The target was a GRAM domain-containing protein from Cytophagales, possibly a single domain of it, and the binder was a 71-residue minibinder.

Target sequence: MAFQLPKNEILQGKWTFHYLSPTKNKYNGILYLTKKNLYFEGNFQIENLSVSAIEGGFVIPLDEINAVAPLRVMFIFNQLHIQMKDKEVHIFDRGVLPVGGVMKKIEEYRRK

Starting binder: SSDFSDAEVKRIIRKAARGIVNYHKRQAAKGRPSTKQQTKNILRGYSPGLTDDQKAFADRAFDKQWARDVN

Computed backbone of the complex, before any changes:
Amino acid sequence: MAFQLPKNEILQGKWTFHYLSPTKNKYNGILYLTKKNLYFEGNFQIENLSVSAIEGGFVIPLDEINAVAPLRVMFIFNQLHIQMKDKEVHIFDRGVLPVGGVMKKIEEYRRK
Amino acid sequence: SSDFSDAEVKRIIRKAARGIVNYHKRQAAKGRPSTKQQTKNILRGYSPGLTDDQKAFADRAFDKQWARDVN
């Protein structure tokens, strides 16, 4: 069994992304949403990240997010940008697939 | 990914294939051509969340678009 959410958290959504690290490394993985957190589980090294590490991934608490924004690359490709309250930015690339639905789900729980 | 049907994903892929072939044509017109495989690899590198069938569809959609528009 790969990644498992904590027993007290219920999955609200999951999506495949490439995580783009500050050192320009690309990590294929799955972004999981609960009412309190985003979890990224993937094939990566944690380098220069301020987020908490977990088994096989890292966590972004929703209450530490300052803003969530889309970015298009080359007019074709879609990225999800998550700016933390401490100003760190996490970049999740969804390739050809739009990120609007992902953003809507995150915002549904973040602003509570 | 479950937020798009297979048909929706394939429609998105066709649009992306047209987009990347058009990008190549614009670069070639500026004297910066790329090979078919180099151009195709851009599309392949942006494939997170696609099934194997959808990836195969993307390869075929790209090949068809290239044949139509580049030659």
């Amino acid at each position: 069994m790969a990644f498992q959410l904590p027993k007290n958290e219920i999955l609200q959504g999951k999506w495949t992304f490439h995580y783009l690290s500050p050192t320009k490394n690309k990590y294929n993985g799955i972004l999981y949403l609960t009412k309190k957190n985003l979890y990224f589980e993937g094939n990566f090294q944690i380098e220069n990240l301020s987020v908490s590490a977990i088994e096989g991934g890292f966590v972004i608490p929703l209450d530490e997010i300052n803003a969530v924004a889309p970015l298009r690359v080359m007019f074709i490709f879609n990225q999800l940008h998550i700016q933390m309250k401490d100003k760190e930015v996490h970049i999740f690339d969804r390739g050809v697939l739009p990120v609007g639905g992902v953003m809507k789900k995150i915002e549904e729980y973040r602003r509570k | 990914s479950s937020d798009f049907s297979d048909a929706e994903v394939k429609r998105i892929i066709r649009k992306a294939a047209r987009g990347i072939v058009n990008y190549h044509k614009r670069q070639a017109a500026k004297g910066r051509p790329s090979t078919k495989q180099q151009t195709k690899n851009i599309l392949r590198g942006y494939s997170p969340g696609l099934t194997d069938d959808q990836k195969a569809f993307a390869d075929r959609a790209f090949d068809k678009q290239w044949a139509r528009d580049v030659n």

The site comprised the target's strand residues W15 to H18, R72, I76, F77 and D93 to G95, with loop residues M74 and V96 to P98. All structures and binding changes here were predicted by computer, not measured. Each round was compared with the reference, the best design so far, which at first was the starting binder.

Round 1 combined A16E and G49V, and predicted affinity decreased sharply. The binder's A16, in helix 1, had rested against target V96, while loop residue G49 grazed target T16. The variant had no reliable pose, so a charge beside a hydrophobic patch and a crowded loop were only possible explanations.

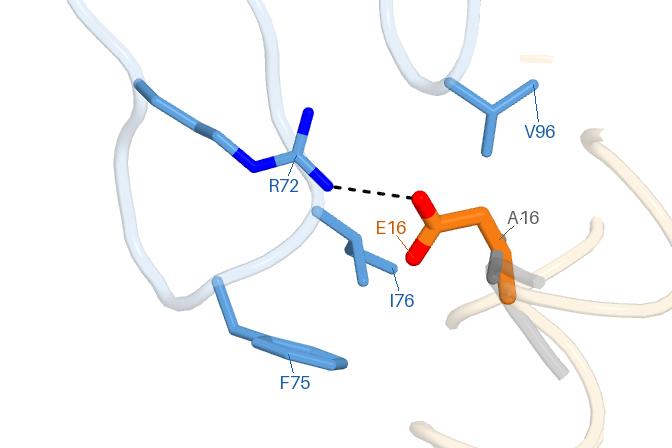
Binder substitution A16E near target R72, F75, I76 and V96, with the old side chain gray, the new one orange and target residues blue. In every panel, a dashed line is a polar contact in that particular model; a bond that most other predictions lack is treated as absent in the text.

D3F with I42M, in round 2, scored far below the reference. Binder D3 had formed a salt bridge with target R94, and I42 in helix 2 had lain against target M74 and F77. Phenylalanine cannot form that bridge, but without a credible pose neither substitution could be singled out.

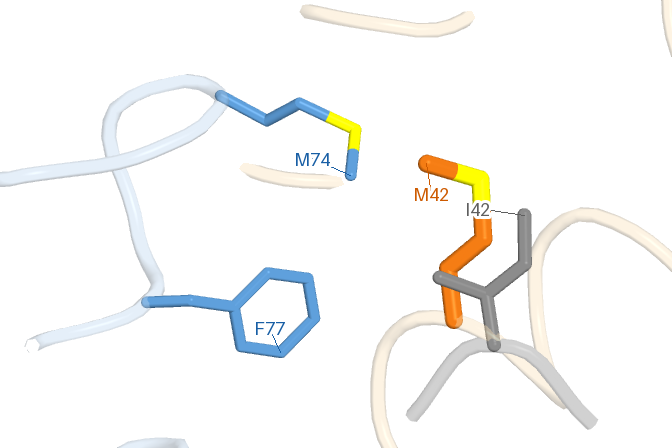
Binder I42M beside target M74 and F77.

In round 3, F4R and A16W were predicted to be severely damaging, and no dependable pose emerged. The binder's loop residue F4 had covered target P98. Arginine may have been repelled by nearby target R94, or tryptophan may have overfilled the alanine's space against V96.

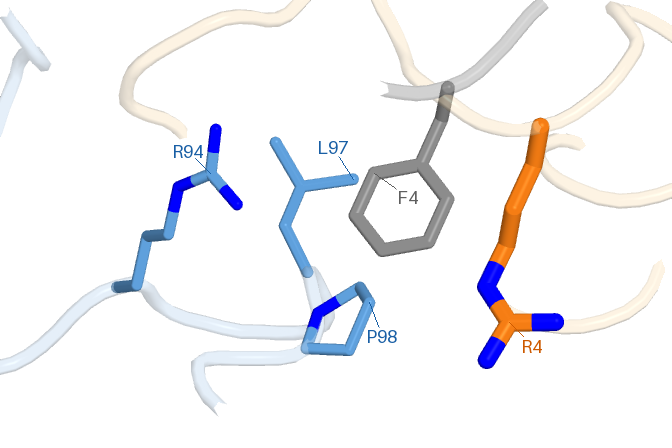
Binder F4R with target R94, L97 and P98.

Round 4 brought V9T and G49S, and predicted binding was reduced. Binder S49 gained a hydrogen bond to the target's T16 backbone, but the more polar T9 only brushed target L97, which valine had packed against. Binder L50 also left L97, while F4 reached it. The new bond perhaps failed to repay the disturbed hydrophobic packing.

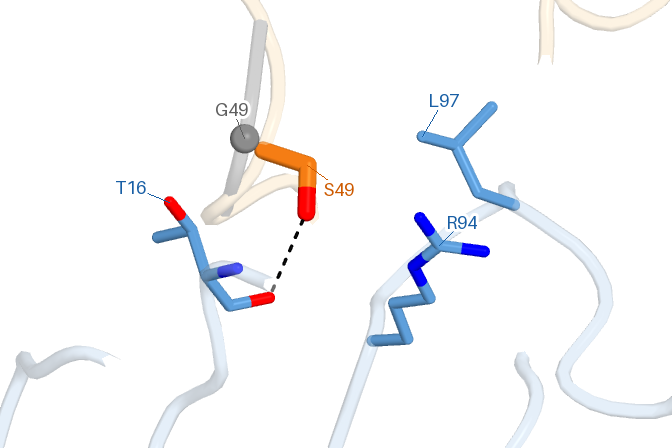
Binder G49S near target T16, R94 and L97.

I20L and L43A were predicted to be tolerated in round 5, leaving the reference in place. Leucine at binder position 20 preserved the contact with target I76. L43 had only skimmed target F77 and V96, and alanine still skimmed F77, so little packing seemed to be at stake.

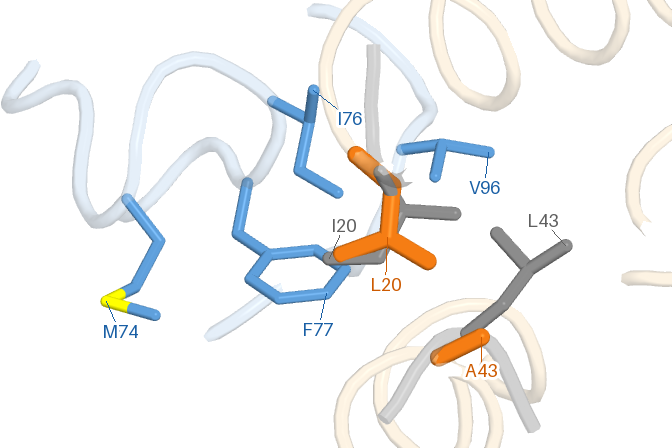
Binder I20L and L43A with target M74, I76, F77 and V96.

With G45A and P48N in round 6, predicted binding was essentially unchanged, and neither was kept. The binder's loop residue P48 had nestled among target T16, F17, H18, R94 and G95. Asparagine retained H18 and added a hydrogen bond to the D93 backbone, possibly offsetting the lost packing. Binder position 45 stayed peripheral.

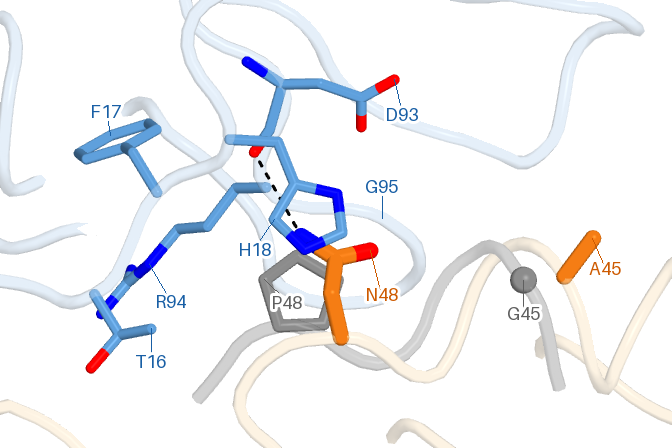
Binder P48N and G45A with target T16 to H18 and D93 to G95.

Round 7 paired F4Q with A16V and scored far below the reference. Binder Q4 still met target P98 and hydrogen-bonded to R94, while V16 touched target I76 as well as V96. These added contacts did not explain the drop, though a branched side chain at 16 may have strained a close fit.

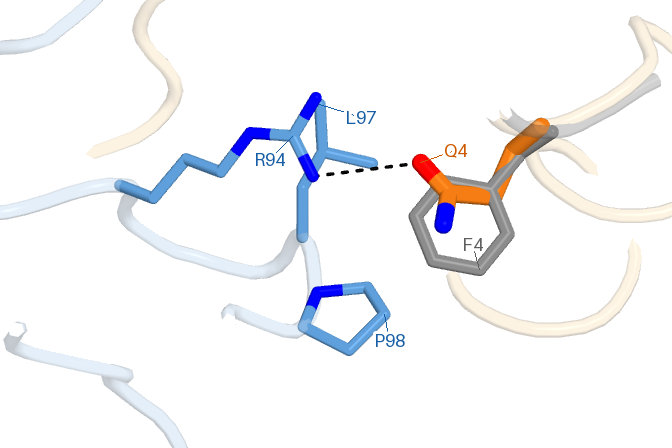
Binder F4Q beside target R94, L97 and P98.

Predicted affinity decreased with F4W and Y23W in round 8. The binder's tryptophans kept the partners of the rings they replaced, target P98 for position 4 and M74 for position 23 in helix 1. The larger rings found no new partners, and the contacts offered no clear cause for the loss.

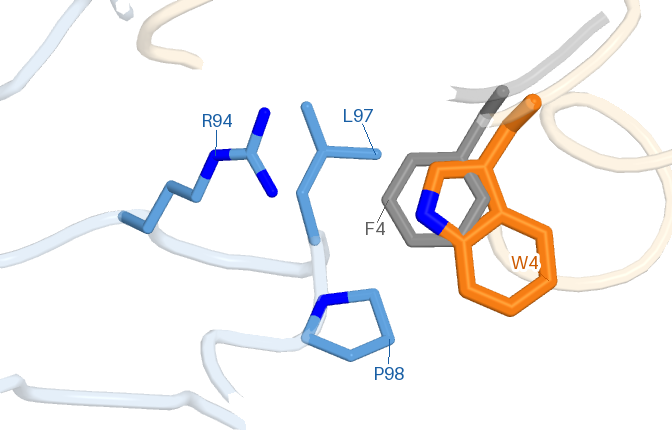
Binder F4W beside target R94, L97 and P98.

Round 9 introduced R26I and P48H, which scored far above the reference and were both carried forward. Binder position 26, in helix 1, had no lasting target contact before or after. H48 lay against target F17, H18, D93 and R94, and hydrogen-bonded to the D93 side chain and the backbones of D93 and G95. Histidine offers both a ring for packing and polar nitrogens that proline lacks, making it the likelier contributor, although it was never tested alone. Elsewhere, binder L43 settled against target F77, and binder K15 came near the like-charged target R72.

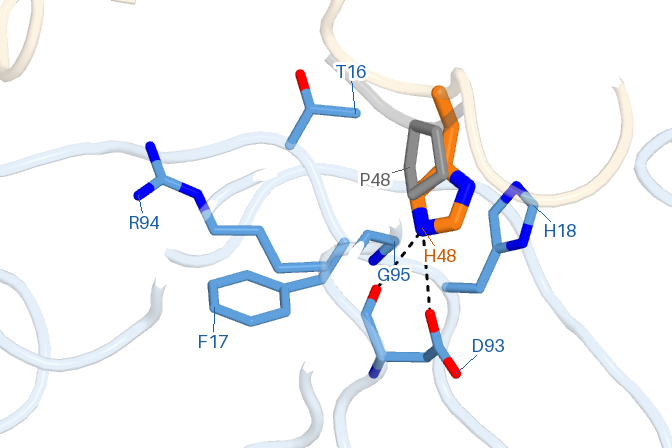
Binder P48H among target T16 to H18 and D93 to G95.

F4E and P33V, in round 10, left predicted binding about the same and were not adopted. Binder E4 kept the contact with target P98 and formed a salt bridge with R94, while binder D3 lost its own. One bridge apparently replaced another. Loop position 33 of the binder made no steady target contact either way.

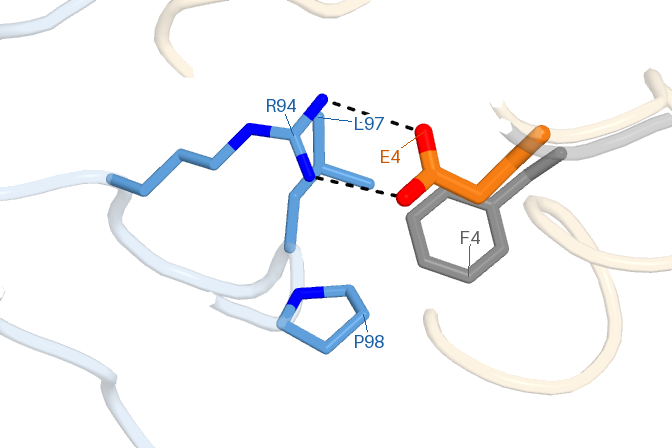
Binder F4E with target R94, L97 and P98.

In round 11, I12R and I42V were predicted to be damaging. Binder I12, in helix 1, had spanned target V96 and P98, but arginine kept only P98. The shorter V42 held target M74 and lost F77. Binder H48 also traded its G95 backbone bond for one to target H18. Thinner hydrophobic packing was a plausible cause.

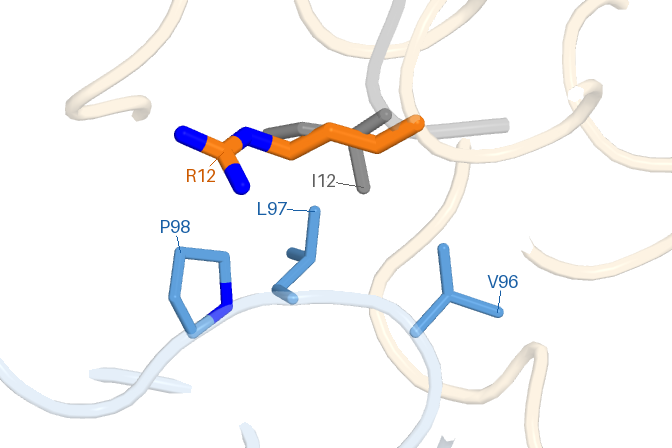
Binder I12R near target V96, L97 and P98.

Round 12 tried I12T and I42Y, and predicted affinity fell steeply. Binder T12 scarcely reached target V96 and P98, and Y42 had no stable target contact. Binder H48 gained target T16 but lost its packing and side-chain bond with D93. Both positions seemed to suit isoleucine's shape and nonpolar surface, though their effects could not be separated.

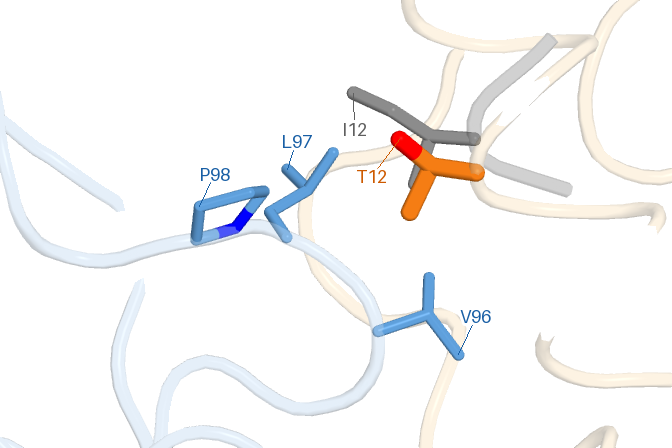
Binder I12T near target V96, L97 and P98.

D3I and A16Y scored far below the reference in round 13, with no trustworthy pose. Isoleucine could supply neither binder D3's salt bridge to target R94 nor the hydrogen bond it made to W15 in this reference. Tyrosine, like the earlier replacements for A16, may have needed too much room beside target V96.

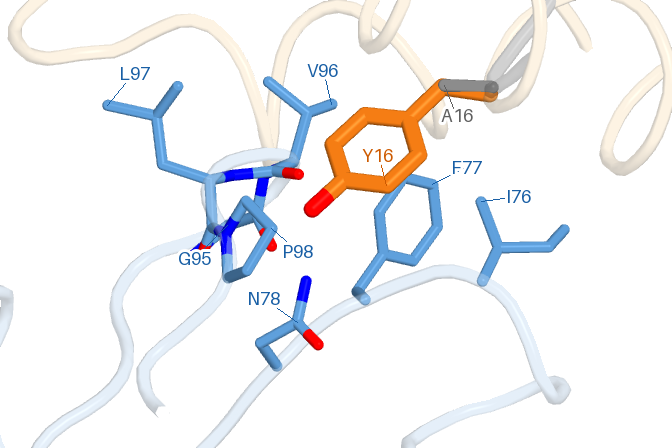
Binder A16Y laid onto the earlier design's pose, with target I76 to N78 and G95 to P98.

For H48R and G49R in round 14, predicted binding was greatly reduced, and the binder could not be placed with confidence. The pair removed the histidine that bonded to target D93 and G95, along with the glycine skirting T16 and L97. Long cationic side chains probably fitted poorly so close to target R94.

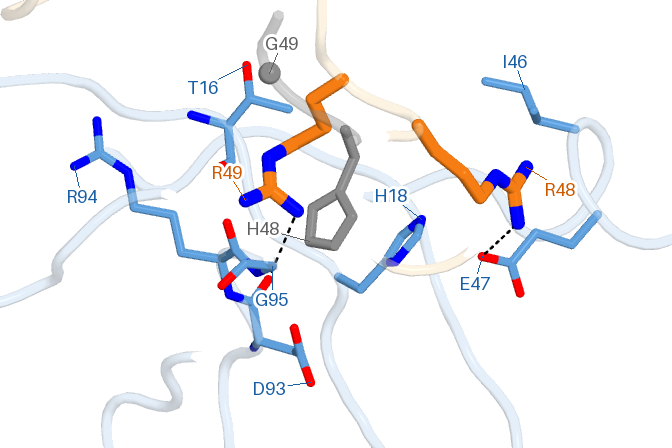
Binder H48R and G49R with target T16, H18, I46, E47 and D93 to G95.

Round 15 combined Y46N and A58V, which were predicted to be advantageous and entered the reference. At binder position 46, in helix 2, asparagine kept tyrosine's contacts with target F77 and G95 and its backbone-to-backbone hydrogen bond with V96. It gave up D93, and binder H48 lost its bond to that side chain. Position 58, in helix 3, had no steady target contact. The contacts did not account for the gain, which could have come from either substitution.

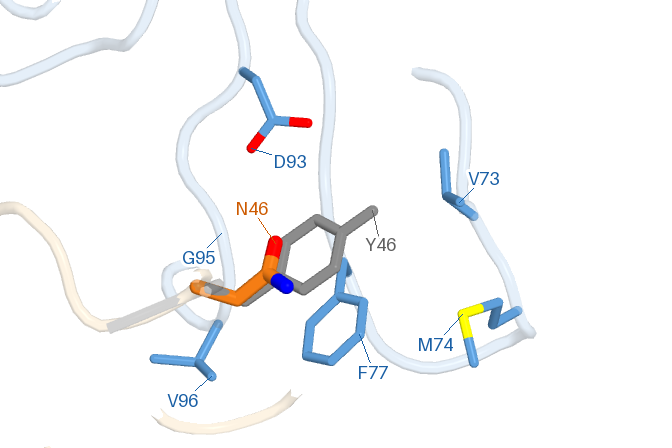
Binder Y46N with target V73, M74, F77, D93, G95 and V96.

L43W and L50P, in round 16, were predicted to be highly damaging and yielded no convincing pose. Binder L43 had leaned on target F77, and loop residue L50 on V96 and L97. Tryptophan may have crowded the former contact, or proline may have distorted the loop.

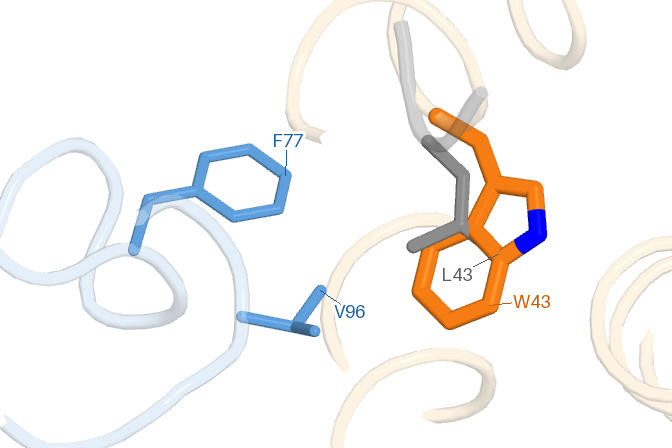
Binder L43W laid onto the earlier design's pose, with target F77 and V96.

The best design came from round 15 and carried R26I, Y46N, P48H and A58V. It scored far above the starting binder, with a confidently predicted interface.

Final binder: SSDFSDAEVKRIIRKAARGIVNYHKIQAAKGRPSTKQQTKNILRGNSHGLTDDQKAFVDRAFDKQWARDVN

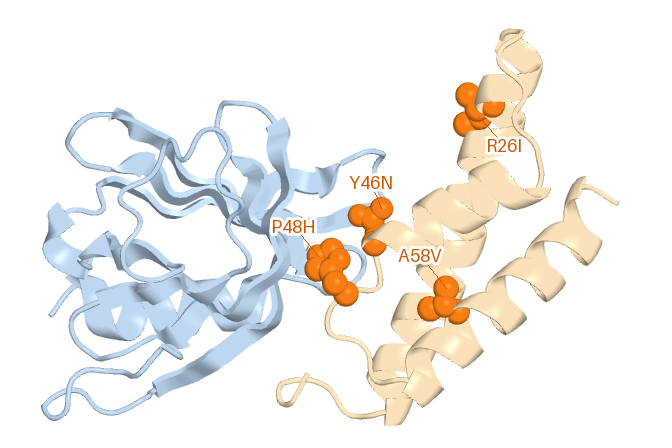
The final complex, with the target pale blue, the binder pale orange and side chains that differ from the start shown as orange spheres.

For this target, the predictions favored nonpolar coverage of two patches. Binder F4, I12, A16 and L50 covered target V96 to P98, while I20, Y23, I42 and L43 covered M74, I76 and F77. Isoleucine was preferred at 12 and 42, and the small alanine at 16. Favored polar features were an acidic residue at 3 or 4 facing target R94, a backbone hydrogen bond from position 46 to V96, and histidine at 48 bonding to the D93 and G95 backbones. Position 46 did not need an aromatic ring. Because substitutions always came in pairs, the warnings are tentative: the predictions disfavored enlarging A16 or G49, putting polar residues at 9 or 12, removing the acid near R94, and placing arginine beside it.